# Tuning a nanobody against Halomonas Cas2, side chain by side chain

A tryptophan near the end of a helix, next to a histidine and close to several acidic residues, marked this site on the CRISPR-associated endonuclease Cas2 from Halomonas. The binder was a 114-residue nanobody, numbered sequentially rather than by an antibody scheme. All structures and binding outcomes here were computed predictions, and none was measured.

Target sequence: MAVTGVNWLVCYDIRDSRRLRRVHRCCRHWGMPLQRSVFACALKAEDLGVMIEELRSLMDEGEDDVRLYPIEDLANAIIQGTTRLPLMVESLIRMQQQGIVDDDREPEG

Starting nanobody: QVQLVESGGGLVQAEGSLRLSCLVSGDISDGGYSGWYRQAPGKQREFVARITFTGLIGYADSVRGRFTISKDNSKKTLYLQMGSLQPEDTAVYYCRLRSYGSYWGQGTQVTVSS

The two are predicted to dock like this:
């Protein structure tokens, strides 16, 4: 069974400052900032579809760019430079290295 | 730690109404979306309704026009107003909060009799 940790990178280039603020705020509700205009998200397929719809409602498809890249995990990411990852993202990387994430629980009644 | 507690379920006659509530407690900020799901005996859990951070609302086709989702952020409560209930709406109803991960309530039983 696949680990439901960080499995999507969401990247954007928004041409209008108002739309940029709204897209950024939306992404902060869905995932964690990894770097400027790049978010790490842990999404199952149904949640991905909802996020895509929400982002589409906030962007101008004629001049903005939103890209979602599937990734297997961040366990072997190479980080160079002075920027540190947010503590919550570091915790997620540690959990992915252990192969355990709680996102898969379903109600069983 | 986050807890979701559903209430408002019960036994109701066909064409009746019920309002479900889901109280969210714990250390939670903004999530991606909140929603309701249901599971009838012998069936898989199915989507009922959702409301996102930006206010986009979606419904399953089987409930569109009869159910209304809403939330009150000041009370940390998600609601499902169910009208024109039919026997096929009988199920355990679960609220879900999708934030970084998924949080689920324990469910509330809704039984619609003929």
């Amino acid at each position: 069974m696949a680990v439901t940790g960080v499995n999507w990178l969401v990247c954007y280039d928004i041409r209008d400052s108002r739309r940029l603020r709204r897209v950024h705020r939306c992404c902060r509700h869905w995932g964690m900032p990894l770097q400027r205009s790049v978010f790490a998200c842990a999404l199952k397929a149904e949640d991905l579809g909802v996020m895509i719809e929400e982002l589409r409602s906030l962007m101008d498809e004629g001049e903005d760019d939103v890209r979602l890249y599937p990734i297997e995990d961040l366990a072997n990411a190479i980080i160079q430079g002075t920027t540190r990852l947010p503590l919550m993202v570091e915790s997620l990387i540690r959990m992915q290295q252990q192969g355990i994430v709680d996102d898969d629980r379903e109600p069983e009644g | 730690q986050v807890q979701l507690v559903e209430s408002g379920g019960g036994l109701v006659q066909a064409e009746g109404s019920l309002r479900l509530s889901c109280l969210v407690s714990g250390d939670i900020s903004d999530g991606g979306y909140s929603g309701w799901y249901r599971q009838a005996p012998g069936k898989q859990r199915e989507f009922v309704a959702r409301i996102t951070f930006t206010g986009l609302i979606g419904y399953a086709d089987s409930v569109r026009g009869r159910f209304t989702i809403s939330k009150d952020n000041s009370k940390k409560t998600l609601y499902l107003q169910m009208g024109s209930l039919q026997p096929e709406d009988t199920a355990v109803y679960y609220c879900r909060l999708r934030s970084y991960g998924s949080y689920w309530g324990q469910g509330t039983q809704v039984t619609v009799s003929s």

Each variant was made from, and compared with, the working design, meaning the best so far. Substitutions always refer to the nanobody.

## 1. G32V+T52E+F53S

G32V+T52E+F53S underperformed badly in silico, and no reliable pose emerged. In CDR2, Thr52 had hydrogen-bonded to target Glu54 and Phe53 had rested on target Arg25 and His29, while CDR1's Gly32 only grazed the surface. Charge repulsion and the loss of an aromatic ring were plausible causes, but the substitutions were not separated.

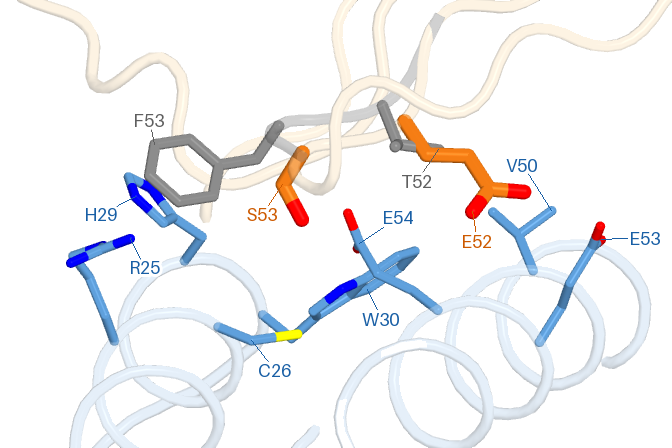
T52E and F53S laid onto the earlier pose near target Arg25, His29 and Glu54, with old side chains gray, new ones orange and target residues blue. Only one of the repeated predictions is pictured each time, with dashes for its possible hydrogen bonds; the text follows the consensus of the predictions, so the two can differ.

## 2. Y33S

Y33S was inferior by the score. CDR1's Tyr33 had covered target Trp30, Asp47 and Val50 and hydrogen-bonded to Asp47. With serine the binder had no dependable placement, suggesting that this design relied on the larger side chain.

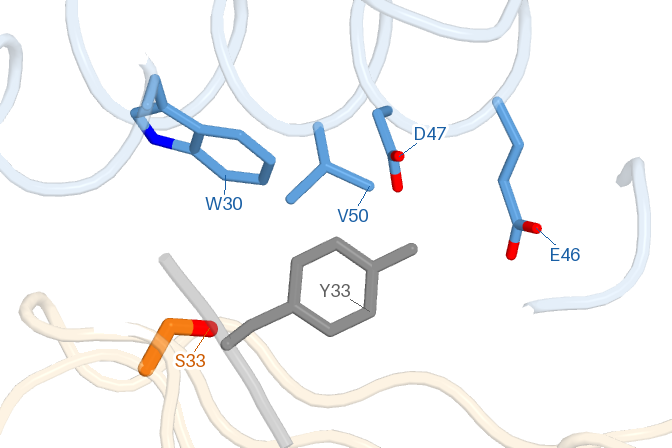
Y33S beside target Trp30, Asp47 and Val50.

## 3. S34D

S34D left the score essentially unchanged. Neither residue at this CDR1 position made steady target contact. The pose shifted, trading binder Arg96's salt bridge with target Asp47 for contacts with target His29 and Arg28.

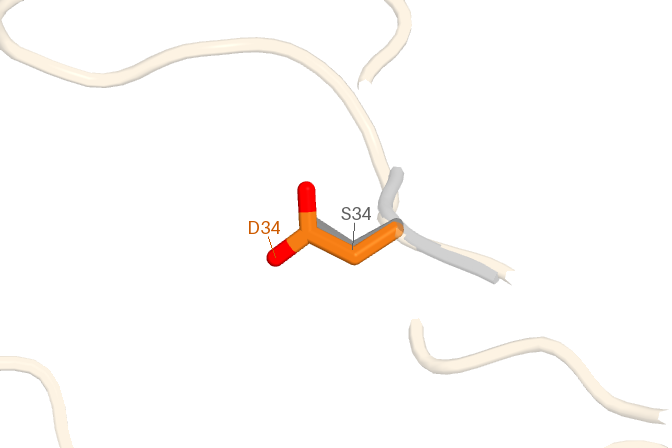
S34D, with the old binder laid onto the new pose and no target residue close enough to draw.

## 4. R50I+L56H

The CDR2 pair R50I+L56H proved far inferior by the score and yielded no trustworthy pose. Arg50 had lain against target Val50, and Leu56 against target Glu53 and Glu54. Removing a positive charge near an acidic helix may have hurt, as may disturbing the leucine's fit.

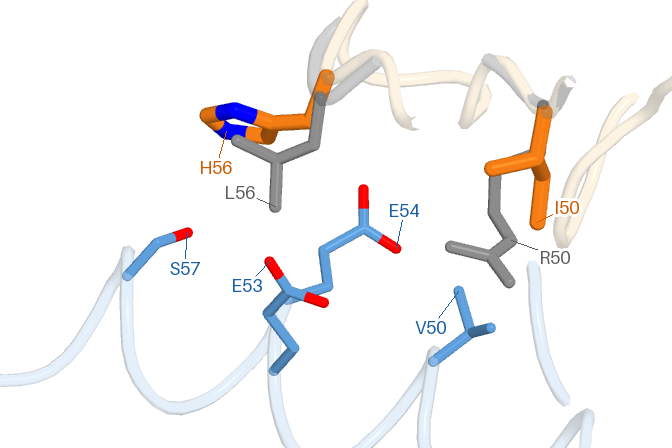
R50I and L56H laid onto the earlier pose near target Val50, Glu53 and Glu54.

## 5. F53W

With F53W, the design scored about the same. Tryptophan kept the phenylalanine's contacts with target Arg25 and His29, reached Cys26 and added a backbone hydrogen bond to Glu54. The larger ring fitted, but was not carried forward at this point.

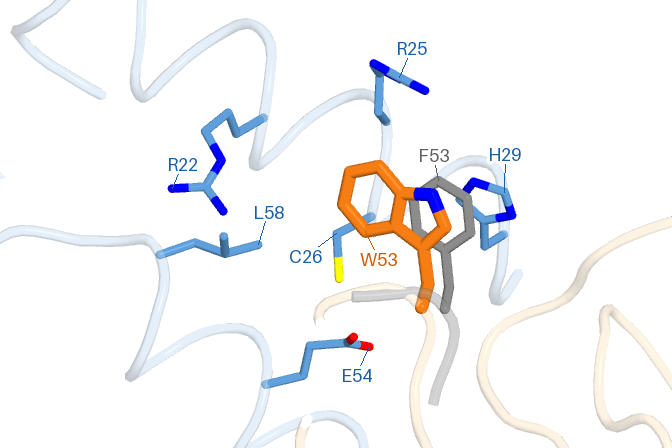
F53W among target Arg25, Cys26, His29 and Glu54.

## 6. G32P+Y33I

G32P+Y33I made no appreciable difference in silico. Proline, like glycine, only brushed target His29. Isoleucine kept the tyrosine's contact with target Trp30 and gained His29, but left Asp47 and Val50. As the pose shifted, binder Gly31 and Ser99 hydrogen-bonded to His29, perhaps offsetting those losses and that of binder Arg96's salt bridge.

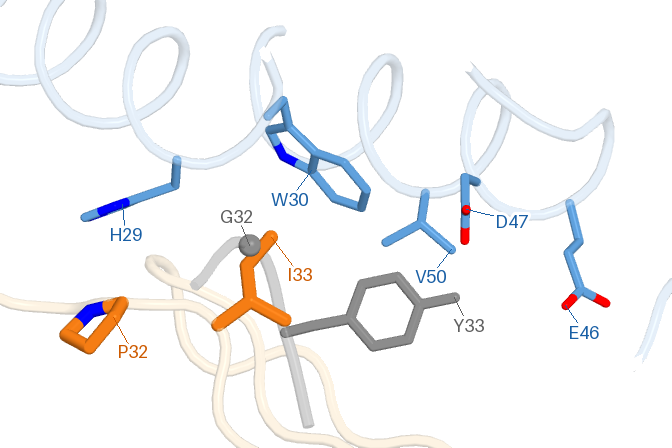
G32P and Y33I near target His29, Trp30 and Asp47.

## 7. R96T

R96T in CDR3 scored level with the working design. Threonine made no steady contact where arginine had paired with target Asp47. In the shifted pose, binder Ser99 bonded to the backbone of target His29, while binder Arg98 let go of target Ala42. The salt bridge appeared dispensable.

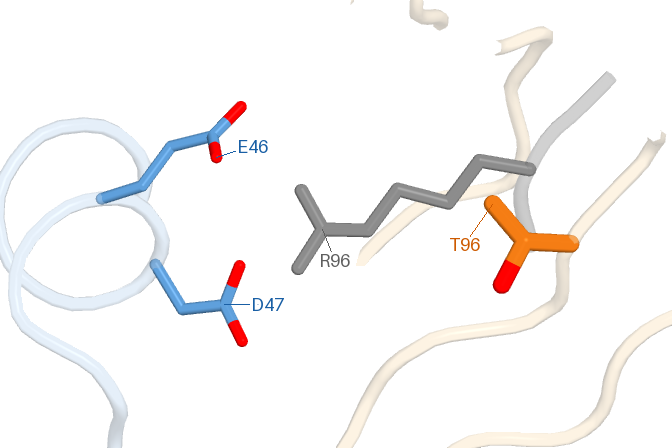
R96T near target Glu46 and Asp47.

## 8. T54H

For T54H, the score hardly moved. Histidine preserved the threonine's hydrogen bonds to target Glu54 and its contact with Leu58, and also touched Cys26. Extra reach at this CDR2 position brought no predicted benefit.

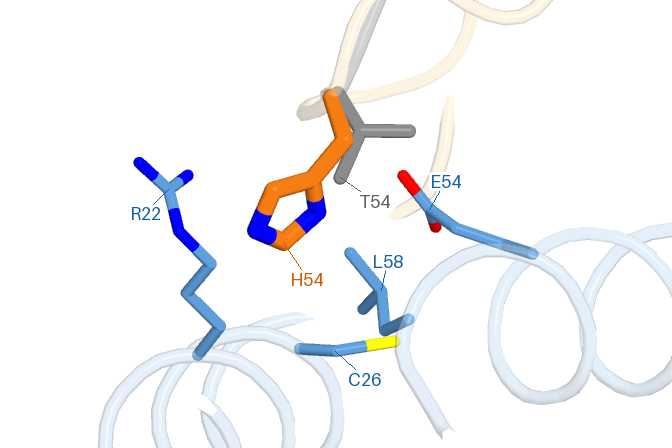
T54H beside target Cys26, Glu54 and Leu58.

## 9. F53W+T54A

F53W+T54A outperformed the working design in silico and replaced it. Binder Trp53 made the same contacts as in variant 5 and now also hydrogen-bonded to target His29. Ala54 gave up the side-chain bond to target Glu54 and the contact with Leu58, but kept the backbone bond. Since F53W alone had been neutral, alanine made the difference in that setting, possibly by letting the indole settle against His29.

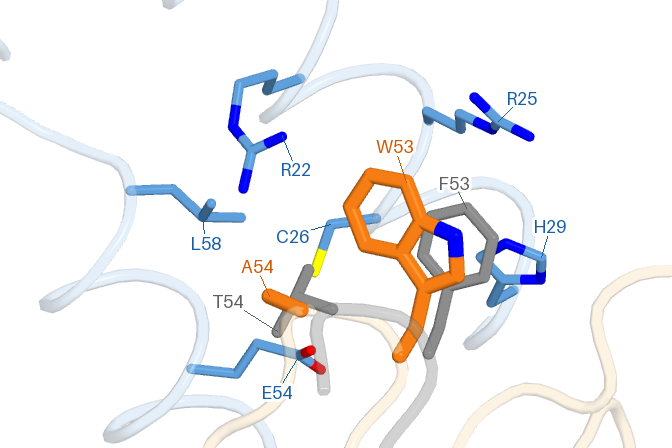
F53W and T54A near target Arg25, Cys26, His29 and Glu54.

## 10. S99I+Y100W

S99I+Y100W underperformed in silico. In CDR3, Ser99 had skimmed target His29 and Trp30, whereas isoleucine found no steady partner. Tryptophan retained the tyrosine's contacts with target Gly31 and Met32, exchanging Ile100 for Cys41, Ala42 and Leu92. That broader packing did not explain the decline, and neither substitution was tested alone.

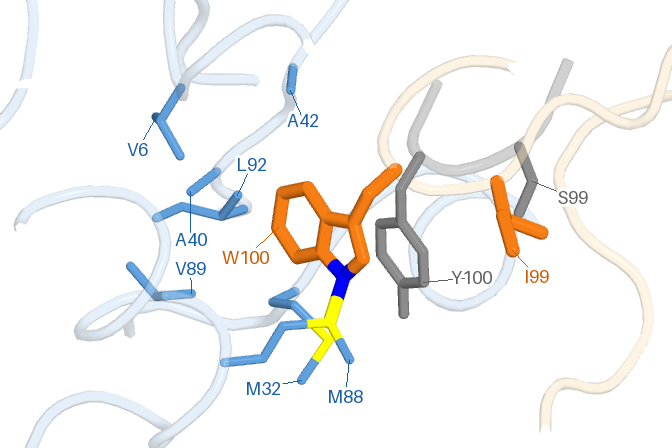
S99I and Y100W near target Met32, Ala42 and Leu92.

## 11. Y33W+T52S

By the score, Y33W+T52S was much inferior, with no convincing pose. Binder Tyr33 had sat on target Trp30, Asp47 and Val50, and binder Thr52 had packed and hydrogen-bonded with target Glu54. The indole may have been too bulky, or the threonine's methyl group may have been needed to position its hydroxyl.

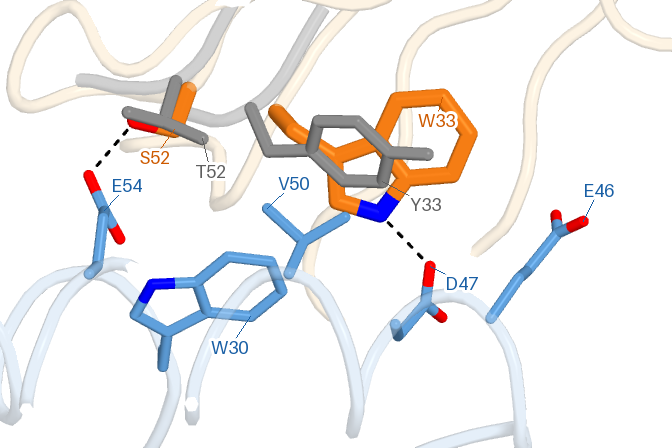
Y33W and T52S near target Trp30, Asp47, Val50 and Glu54.

## 12. L56I+R96K

The conservative pair L56I+R96K came out about even in silico. Isoleucine lay on target Glu53 and Glu54 just as leucine had. Arginine had formed salt bridges with target Asp47 and Asp104, and lysine kept only the latter, again suggesting that this link to Asp47 was optional.

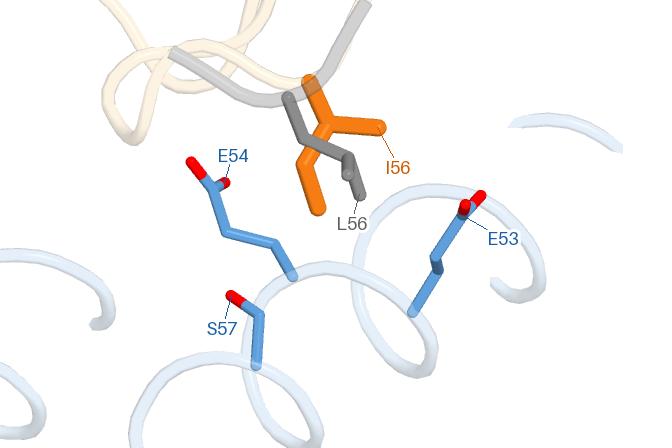
L56I against target Glu53, Glu54 and Ser57.

## 13. G101N

G101N in CDR3 was inferior to the working design by the score. Glycine had made no steady target contact, and asparagine scarcely reached target Asp103, so the contacts offered no clear explanation.

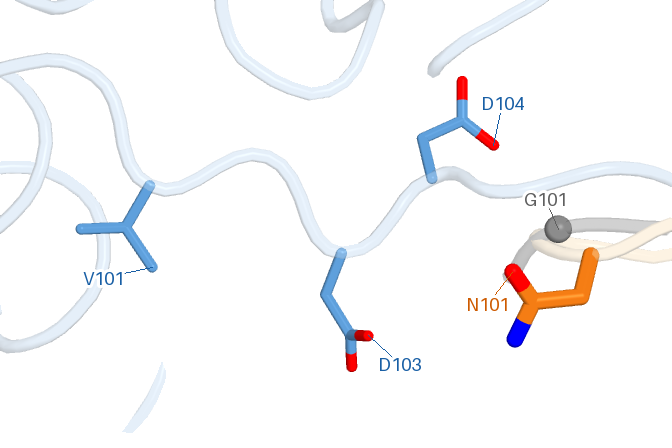
G101N near target Val101, Asp103 and Asp104.

## 14. A54T+R98Y

In silico, A54T+R98Y underperformed. Threonine recovered its side-chain bond to target Glu54 and its contact with Leu58. In CDR3, tyrosine kept the arginine's contacts with target Trp30 and Ala42 and added Leu43, but could not form its salt bridge with Asp47. Given variants 5 and 9, undoing the alanine may have accounted for the drop by itself.

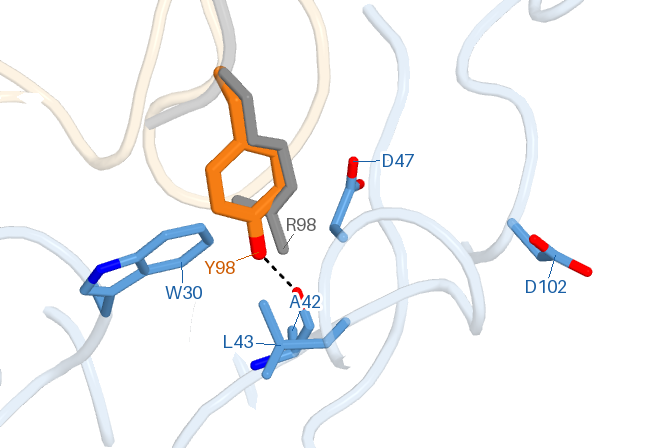
R98Y among target Trp30, Ala42, Leu43 and Asp47.

## 15. Y33S

Y33S was superior by the score and joined F53W+T54A in the working design. Serine touched only target Trp30, releasing Asp47 and Val50. The pose shifted, and the backbones of binder Gly31 and Tyr100 hydrogen-bonded to target His29, although binder Trp53 lost its own bond there. The same substitution had cost the pose in variant 2, so the revised CDR2 probably supplied enough support for the loops to resettle without the tyrosine.

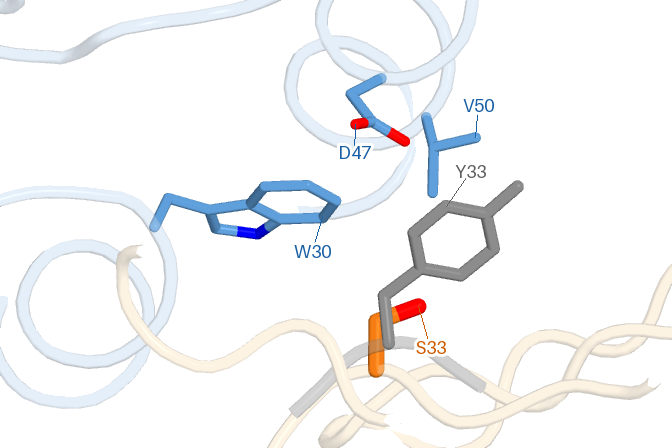
Y33S near target Trp30, Asp47 and Val50.

## 16. R98A+G101N+S102L

The CDR3 combination R98A+G101N+S102L outperformed the working design in silico and was kept. Alanine surrendered the arginine's salt bridge with target Asp47 and its bonds to the Trp30 and Ala42 backbones. Positions 101 and 102 had lacked steady contacts, but now asparagine grazed target Ala2 and Thr4, and leucine leaned on Lys44.

The pose moved again. Binder Gly32 and Trp53 took over hydrogen bonding to target His29 from Gly31 and Tyr100, binder Arg96 paired with target Glu46, and binder Asp30 lost a salt bridge with target Arg25. Removing bulk may have allowed this, but no single substitution could be credited, and G101N alone had underperformed earlier.

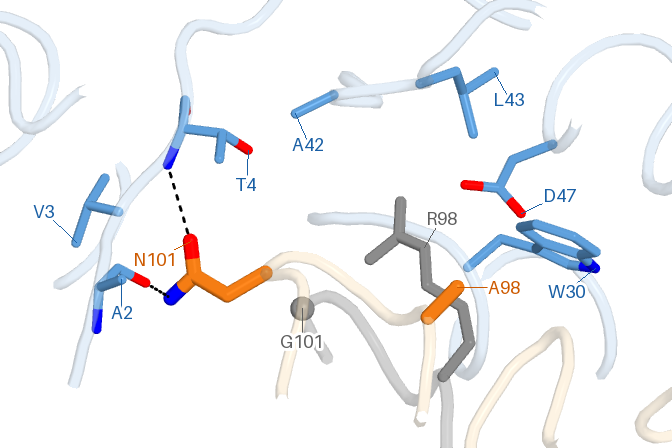
R98A and G101N near target Ala2, Thr4, Trp30 and Asp47.

## What the predictions favored

The best design overall carried Y33S+F53W+T54A+R98A+G101N+S102L. It was far superior to the starting nanobody by the score, with a confidently predicted interface.

Final nanobody: QVQLVESGGGLVQAEGSLRLSCLVSGDISDGGSSGWYRQAPGKQREFVARITWAGLIGYADSVRGRFTISKDNSKKTLYLQMGSLQPEDTAVYYCRLASYNLYWGQGTQVTVSS

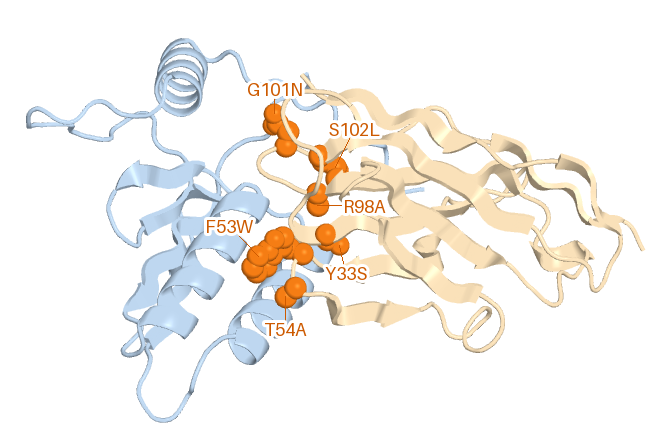
The final complex, with the target pale blue, the binder pale orange and side chains that differ from the start as orange spheres.

The predictions favored a large aromatic at binder position 53, lying across target Arg22, Arg25, Cys26 and His29, with a small alanine beside it. Target Glu54 was held by the CDR2 backbone and the hydroxyl of binder Thr52, flanked by Arg50 and an aliphatic residue at 56. Every variant that replaced Thr52 or Arg50 lost its pose, though always alongside other substitutions.

Target His29 was a recurring hydrogen-bond partner, ultimately for binder Gly32, Trp53 and Ser99. Near target Trp30, small residues at binder positions 33 and 98 suited the model once the revised CDR2 was in place. Around the edge, binder Tyr100 covered target Gly31, Met32 and Met88, binder Leu102 met target Lys44, and binder Tyr37 and Arg96 engaged target Glu46, with the arginine also reaching Asp47.

The results argued against putting an acid opposite target Glu54, cutting position 33 down to serine before strengthening CDR2, and adding bulk merely to gain contacts. Individual salt bridges to target Asp47 were expendable, and all three improvements included making a side chain smaller.